The target is an ABM domain-containing protein from Roridomyces roridus; the sequence used may be a single domain of it.

Target sequence: MVYVVIANMYANEGADIEQQLRTKLPELARGFLETEKGTLTWIPLQDTKDPRKWTIFERYENETSFAAHATEEIQAFLIPKIDVTKLELRFYNEL

Starting nanobody (VHH) sequence: EVQLVESGGGLVQPGGSLRLSCAASGRRFSRFPMGWFRQAPGKGRELVASISSSGRYTYYPDSVEGRFTISRDNAKRMVYLQMNSLRAEDTAVYYCAAIPMYFGEPRTLYWGQGTQVTVSS

A model of the two together, with the target as the first chain:
């Protein structure tokens, strides 16, 4: 069953932070989709009204594929750039 | 479910040191990045250190960089914060937290109860 993750994040203030996210998140998405067989979808989204609100829409072949996806490089990239107290992950099975 | 218990707080003089400990329960501890936060009276919670799931990457804001060191022992399910060169402005309740960047029980950060650190002459 396809395993779905919705990751909601609130970026730190600053045009440089926004530009780093706009540049890097699509690069990470391409890399995940090229190298991770079990990663089906990884789409970074920016809110249309609040440039600090970001969502990543993720789909994996199964829950184990999501567990294997988590990389320390994305942890190291994101944690300094977001308000970690507002990080929210939601998990679903795709019907 | 991840449960977190902080310890090691206390009263210390400026320039002194303390080592905080965080004991975690749960089999998936080694898959979470972890953080230490602090909350001074009348202020919000501030991240003061984070560590990636294996311990390979750490992050510190400028206010504590060079003075605080985060570490983890995944086999013992422990996270530590070594605080050196303490200042009065470091006075706060310190919380350990699991950062939900991996599949796990918390949908948002899960906090321990906190441990008080007071830096005063």
């Amino acid at each position: 069953m396809v395993y779905v993750v919705i990751a909601n994040m609130y970026a730190n203030e600053g045009a440089d932070i926004e530009q780093q996210l706009r540049t890097k998140l699509p690069e990470l998405a391409r890399g995940f989709l090229e190298t991770e067989k079990g990663t089906l979808t990884w789409i970074p989204l920016q809110d249309t009204k609040d440039p600090r609100k970001w969502t990543i829409f993720e789909r994996y072949e199964n829950e184990t594929s999501f567990a294997a996806h988590a990389t320390e490089e994305i942890q190291a990239f994101l944690i300094p750039k977001i308000d970690v107290t507002k990080l929210e992950l939601r998990f679903y099975n795709e019907l | 479910e991840v449960q977190l218990v902080e310890s090691g707080g206390g009263l210390v003089q400026p320039g002194g040191s303390l080592r905080l400990s965080c004991a975690a329960s749960g089999r998936r501890f080694s898959r979470f990045p972890m953080g230490w936060f602090r909350q001074a009276p009348g202020k919000g919670r501030e991240l003061v250190a984070s560590i990636s799931s294996s311990g390979r990457y750490t992050y510190y804001p400028d206010s504590v960089e060079g003075r605080f060191t985060i570490s983890r022992d995944n086999a013992k399910r422990m996270v530590y914060l070594q605080m050196n060169s303490l200042r009065a402005e470091d006075t706060a309740v310190y919380y350990c937290a699991a950062i939900p960047m991996y599949f796990g029980e918390p949908r948002t950060l899960y906090w321990g109860q906190g441990t008080q650190v007071t830096v005063s002459s």

The site is largely helical, with adjoining loops and strands. It combines polar target residues (Glu63, Glu72, Gln75) with a hydrophobic surface (Leu78, Ile79, Pro80, Val84, Leu87). The starting binder covers it with all three CDR loops and part of its framework. Numbering is sequential along each chain and follows no antibody scheme. All structures and binding effects here are a prediction model's presumably sensible estimates, and none is measured.

## Design 1: Met101Leu

Met101Leu, in CDR3, is predicted to be tolerated. Leucine rests against the same target residues as methionine (Gln75, Leu78, Ile79 and Leu87), so one hydrophobic side chain apparently stands in for the other. The starting design remains the current lead.

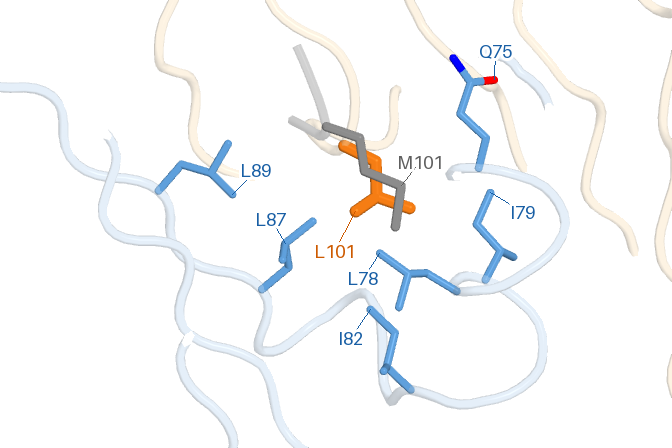
Met101Leu near target Gln75, Leu78, Ile79 and Leu87, with the old side chain gray, the new one orange and target residues blue. Each close-up shows one of several predicted models, with close polar atoms joined by dashes; a bond that most other predictions lack is treated as absent in the text.

## Design 2: Tyr102Phe

Tyr102Phe, in CDR3, leaves computed binding about level. Tyrosine only grazes the target, whereas phenylalanine, lacking the hydroxyl, settles against target Ala67 and Ala70. Binder Arg107 also gains contact with target Phe91, but these additions bring no clear benefit.

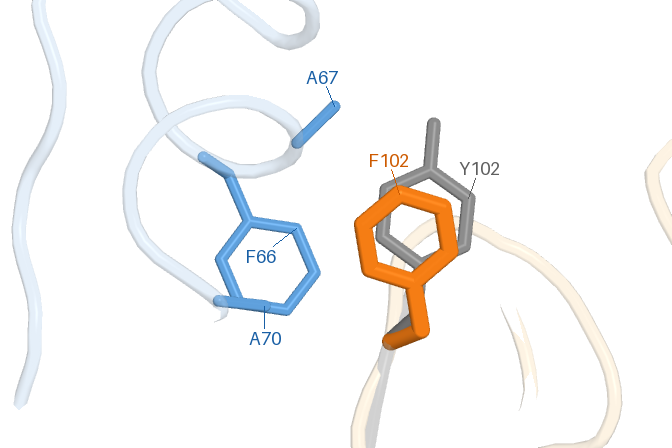
Tyr102Phe beside target Phe66, Ala67 and Ala70.

## Design 3: Phe103Leu

The CDR3 edit Phe103Leu is predicted to be tolerated and is not kept. Phenylalanine lies against target Glu63 and Phe66, while the smaller leucine merely brushes Phe66 and Ala70, suggesting that the ring's packing contributes little.

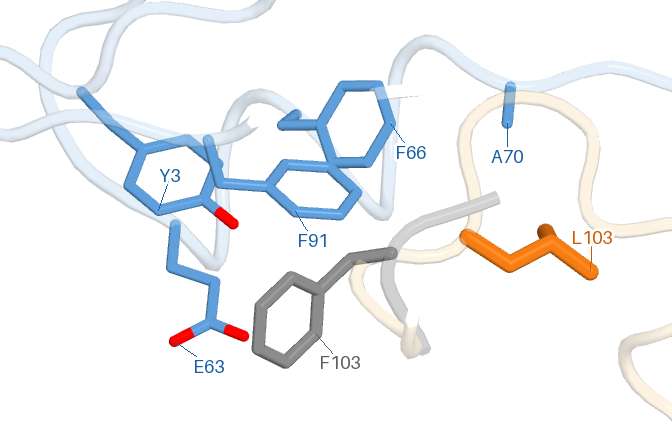
Phe103Leu with target Glu63, Phe66 and Ala70.

## Design 4: Met101Ile

With Met101Ile, computed binding is essentially unchanged, and the current lead stays. The beta-branched isoleucine keeps target Gln75, Ile79 and Leu87 but misses Leu78, at no evident cost in this background.

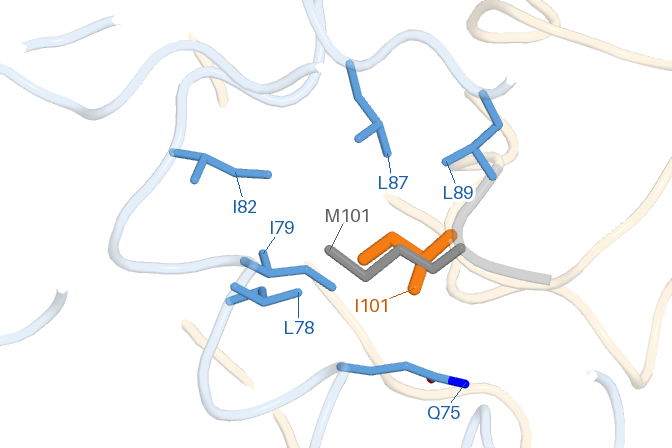
Met101Ile among target Gln75, Leu78, Ile79 and Leu87.

## Design 5: Tyr102His

Tyr102His is predicted to be advantageous and gives the new current lead. Where tyrosine hardly engages, histidine hydrogen-bonds to the backbone of target Ala67 and nestles against Ala67 and Thr71. A smaller polar ring plausibly fits this helix-loop junction better. Elsewhere, binder Ser53 gains a hydrogen bond to target Glu72, and binder Arg107 meets target Phe91.

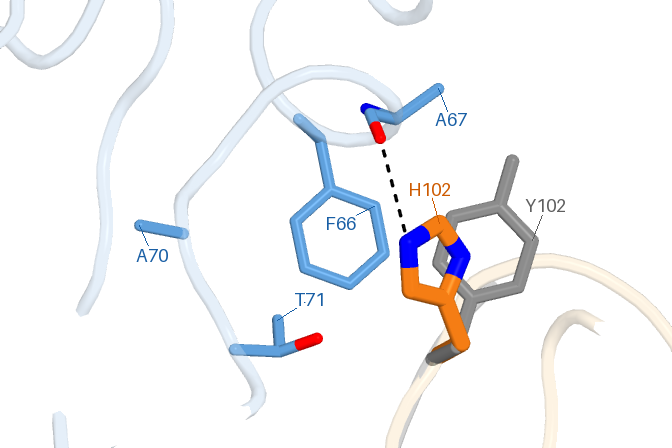
Tyr102His beside target Phe66, Ala67, Ala70 and Thr71.

## Design 6: Phe32Gln

Computed binding goes up with Phe32Gln, in CDR1, and the edit is carried forward. Neither side chain contacts the target consistently. Binder Ser53 gains a backbone hydrogen bond to target Glu72, while binder His102 loses its bond to target Ala67. The contacts do not clearly explain the gain, which may reflect altered loop conformation.

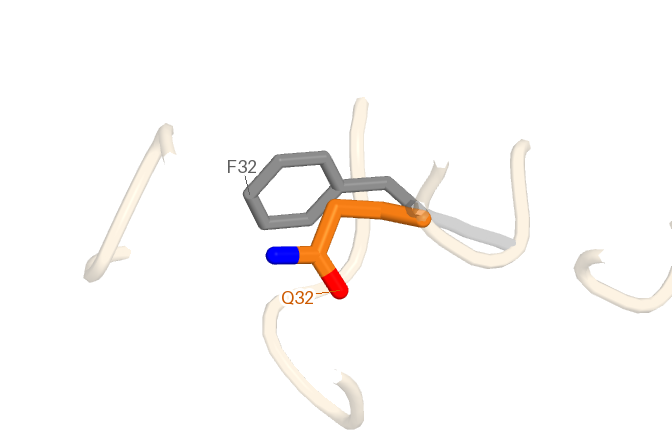
Phe32Gln, with no target residue near enough to draw.

## Design 7: Met101Leu

On the current lead, Phe32Gln+Tyr102His, Met101Leu is predicted to be damaging. Leucine retains target Gln75, Ile79 and Leu87 but now misses Leu78. Methionine's longer, flexible chain may matter more in this background, although isoleucine loses the same contact harmlessly in design 4.

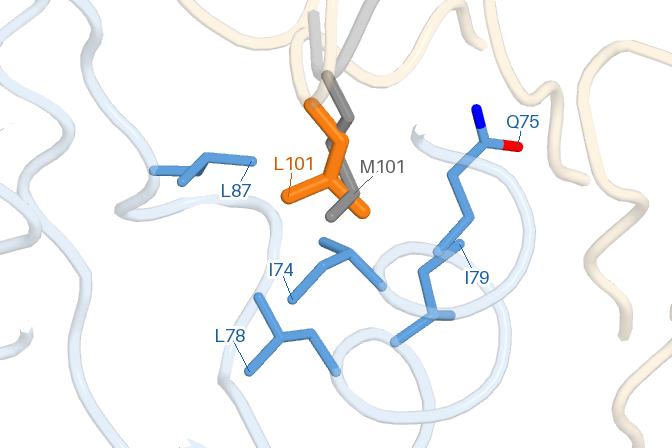
Met101Leu with target Gln75, Leu78, Ile79 and Leu87.

## Design 8: Gly104Asn

Gly104Asn, in CDR3, sends computed binding down. Glycine has no stable target contact, and asparagine adds one with target Phe91, so the contacts do not account for the loss. The loop may need glycine's backbone freedom.

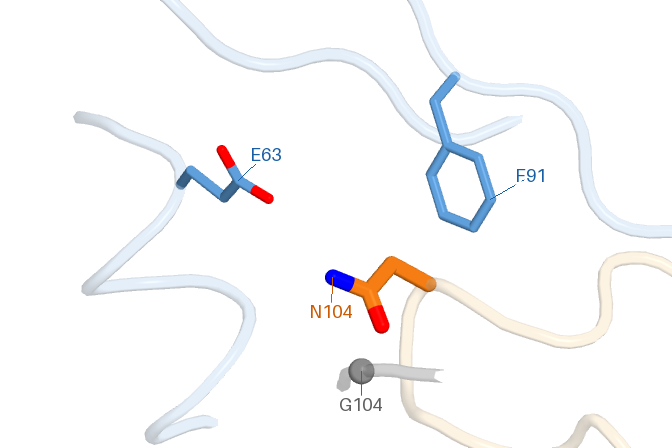
Gly104Asn near target Glu63 and Phe91.

## Design 9: Phe103Ser

Phe103Ser is tolerated in the prediction, without displacing the current lead. Serine keeps target Phe66 and Ala67 and gives up Glu63. Together with the leucine result, this suggests that a large aromatic side chain is dispensable here.

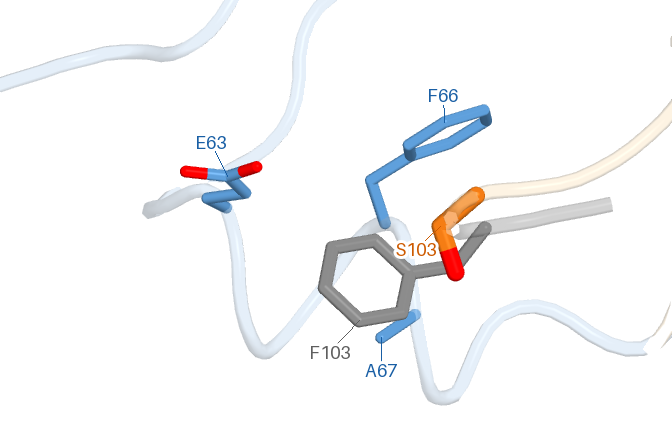
Phe103Ser beside target Glu63, Phe66 and Ala67.

## Design 10: Ser53Arg

The CDR2 edit Ser53Arg is predicted to be damaging. Serine makes backbone hydrogen bonds to target Glu72 and Gln75 and a side-chain bond to Gln75. Arginine simply leans on Glu72, forming no salt bridge despite its opposite charge. Its bulk probably disrupts the close polar fit, and new contacts from binder Tyr57 to target Glu73 do not compensate.

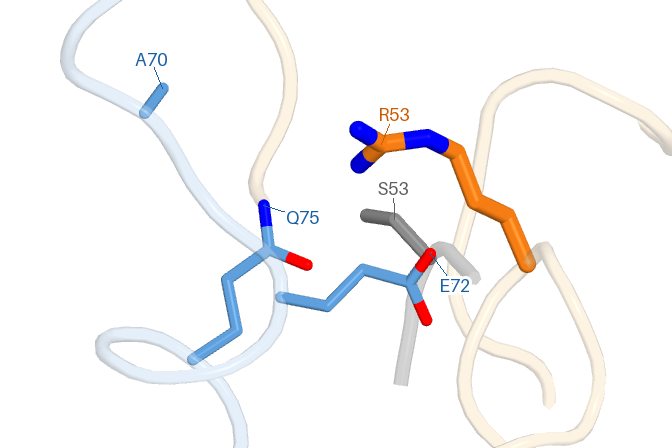
Ser53Arg with target Ala70, Glu72 and Gln75.

## Design 11: Tyr59Trp

With Tyr59Trp, in CDR2, computed binding goes up, and the edit joins the current lead. Both rings lie against target Pro80. Proline pairs well with aromatic faces, and the broader indole may cover it more fully. The gain comes even though binder Met101 loses contact with target Leu87.

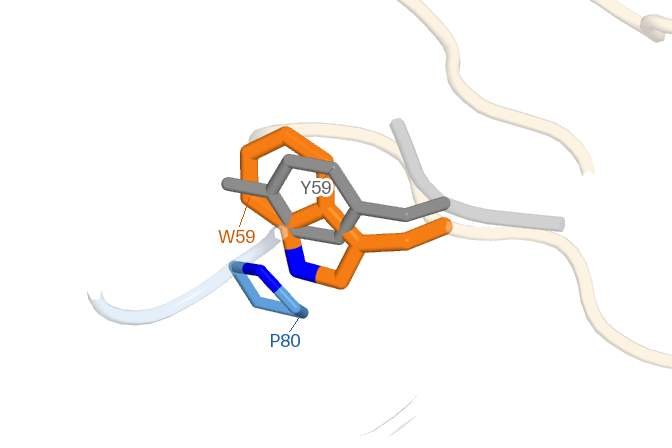
Tyr59Trp beside target Pro80.

## Design 12: His102Tyr

The reversion His102Tyr is predicted to be strongly damaging. In the current lead, histidine hydrogen-bonds to target Thr71; tyrosine trades this for packing against Ala67 and Ala70. Binder Ser53 also loses its backbone bond to target Glu72. Contacts gained elsewhere do not offset this, supporting the inference that a compact polar ring fits best.

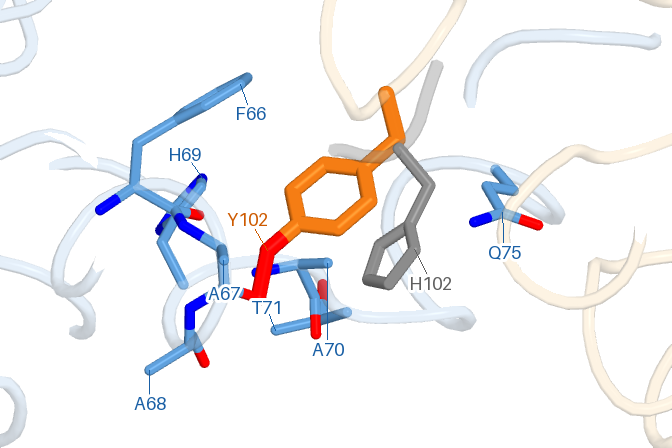
His102Tyr near target Ala67, Ala70 and Thr71.

## Design 13: Ser53Pro

Ser53Pro drives computed binding sharply down. Proline has neither a hydroxyl nor a backbone NH, and the hydrogen bonds to target Glu72 and Gln75 give way to simple contact with Glu72. As with arginine, losing these bonds is the likely cause. Binder His102 also loses its bond to target Thr71, and new CDR2 bonds to target Glu73 again bring no rescue.

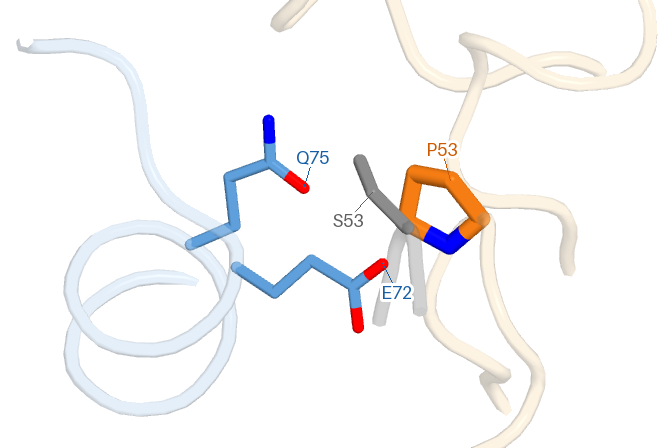
Ser53Pro with target Glu72 and Gln75.

## Design 14: Arg107Tyr

Arg107Tyr, in CDR3, is predicted to be severely damaging. In the current lead, arginine hydrogen-bonds to target Tyr3, forms a salt bridge with Glu63 and lies along Phe91. The uncharged tyrosine keeps none of these and only skims target Leu89, which plausibly explains the drop. The bond from binder His102 to target Thr71 also disappears.

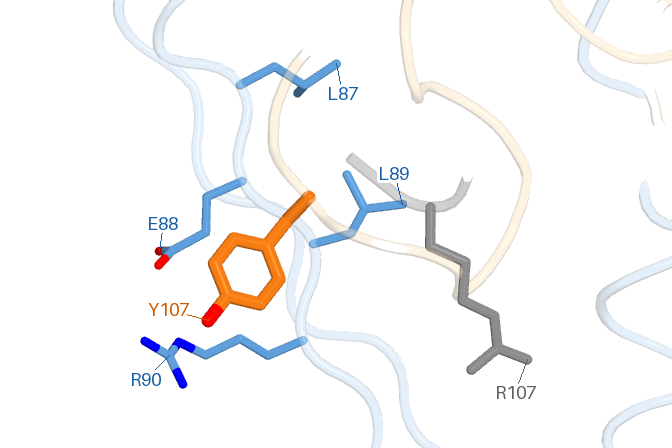
Arg107Tyr near target Leu87, Glu88, Leu89 and Arg90, with the old binder superimposed on the new pose.

## Design 15: Pro33His

Computed binding goes far down with Pro33His, in CDR1. Proline sits against target Gln75 and Ile79, whereas histidine keeps only Ile79. Binder Ser53 loses its bonds to target Gln75, and binder Met101 loses target Ile79, suggesting that the larger ring unsettles its neighbors.

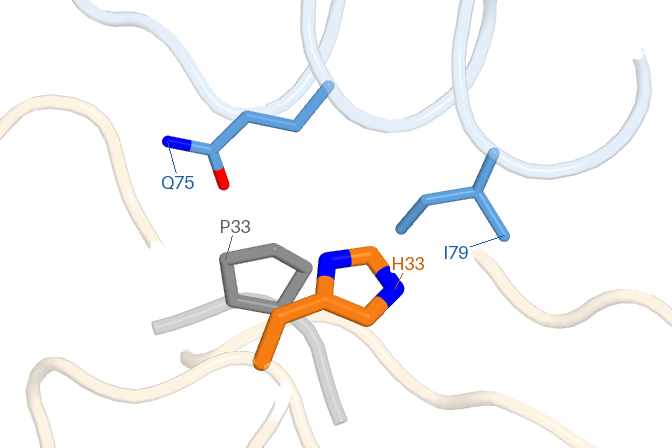
Pro33His beside target Gln75 and Ile79.

## Design 16: Met101Leu

With Tyr59Trp now present, Met101Leu is predicted to be highly damaging. Leucine exchanges target Leu78 for Leu87 while keeping Gln75 and Ile79. This small shift, accompanied by contacts gained elsewhere, does not explain the size of the loss. The edit's cost appears to depend on the surrounding sequence.

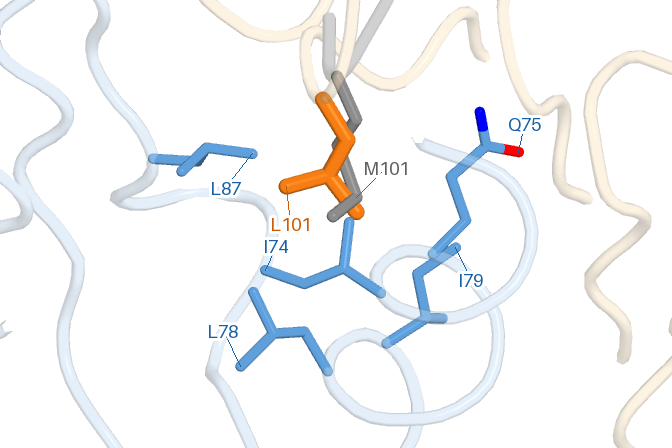
Met101Leu among target Gln75, Leu78, Ile79 and Leu87.

## Design 17: Arg107Asn

Arg107Asn takes computed binding steeply down. Asparagine touches target Leu89 and Phe91 and pairs backbone to backbone with Leu89, but the Tyr3 hydrogen bond and Glu63 salt bridge vanish. Binder His102 also switches its bond from target Thr71 to Ala67. As with tyrosine, the loss of arginine's reach and charge is the probable cause.

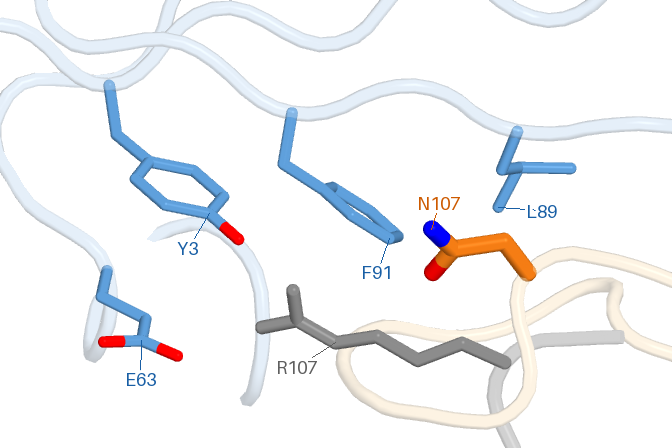
Arg107Asn with target Tyr3, Glu63, Leu89 and Phe91.

## Final design and target preferences

The best design is design 11, Phe32Gln+Tyr59Trp+Tyr102His. Its predicted binding is far better than that of the starting nanobody, and its interface is modelled with confidence.

Final sequence: EVQLVESGGGLVQPGGSLRLSCAASGRRFSRQPMGWFRQAPGKGRELVASISSSGRYTWYPDSVEGRFTISRDNAKRMVYLQMNSLRAEDTAVYYCAAIPMHFGEPRTLYWGQGTQVTVSS

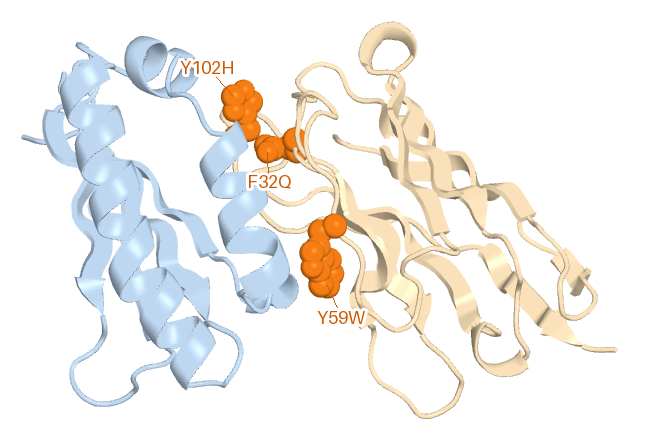
The final complex, with the target pale blue, the binder pale orange and the side chains from Phe32Gln+Tyr59Trp+Tyr102His as orange spheres.

On the polar part of the site, the predictions favor small hydrogen-bonding residues at binder positions 52 to 54, facing target Glu72 and Gln75. They also favor histidine at 102, near target Thr71, and a long, positively charged arginine at 107, reaching target Tyr3, Glu63 and Phe91.

On the hydrophobic part, they favor a compact binder Pro33 against target Ile79, a flexible Met101 against target Leu78 and Ile79, and a broad Trp59 over target Pro80. Binder Phe37, Ile99, Pro100, Leu109 and Trp111 cover target Val84, Thr85 and Leu87, but remain untested. Glutamine is preferred to phenylalanine at binder position 32 without direct contact, and position 103 accepts smaller residues.

The predictions argue against arginine or proline at binder position 53, histidine at 33, tyrosine at 102, asparagine in place of Gly104, tyrosine or asparagine at 107, and leucine at 101 once the retained edits are present.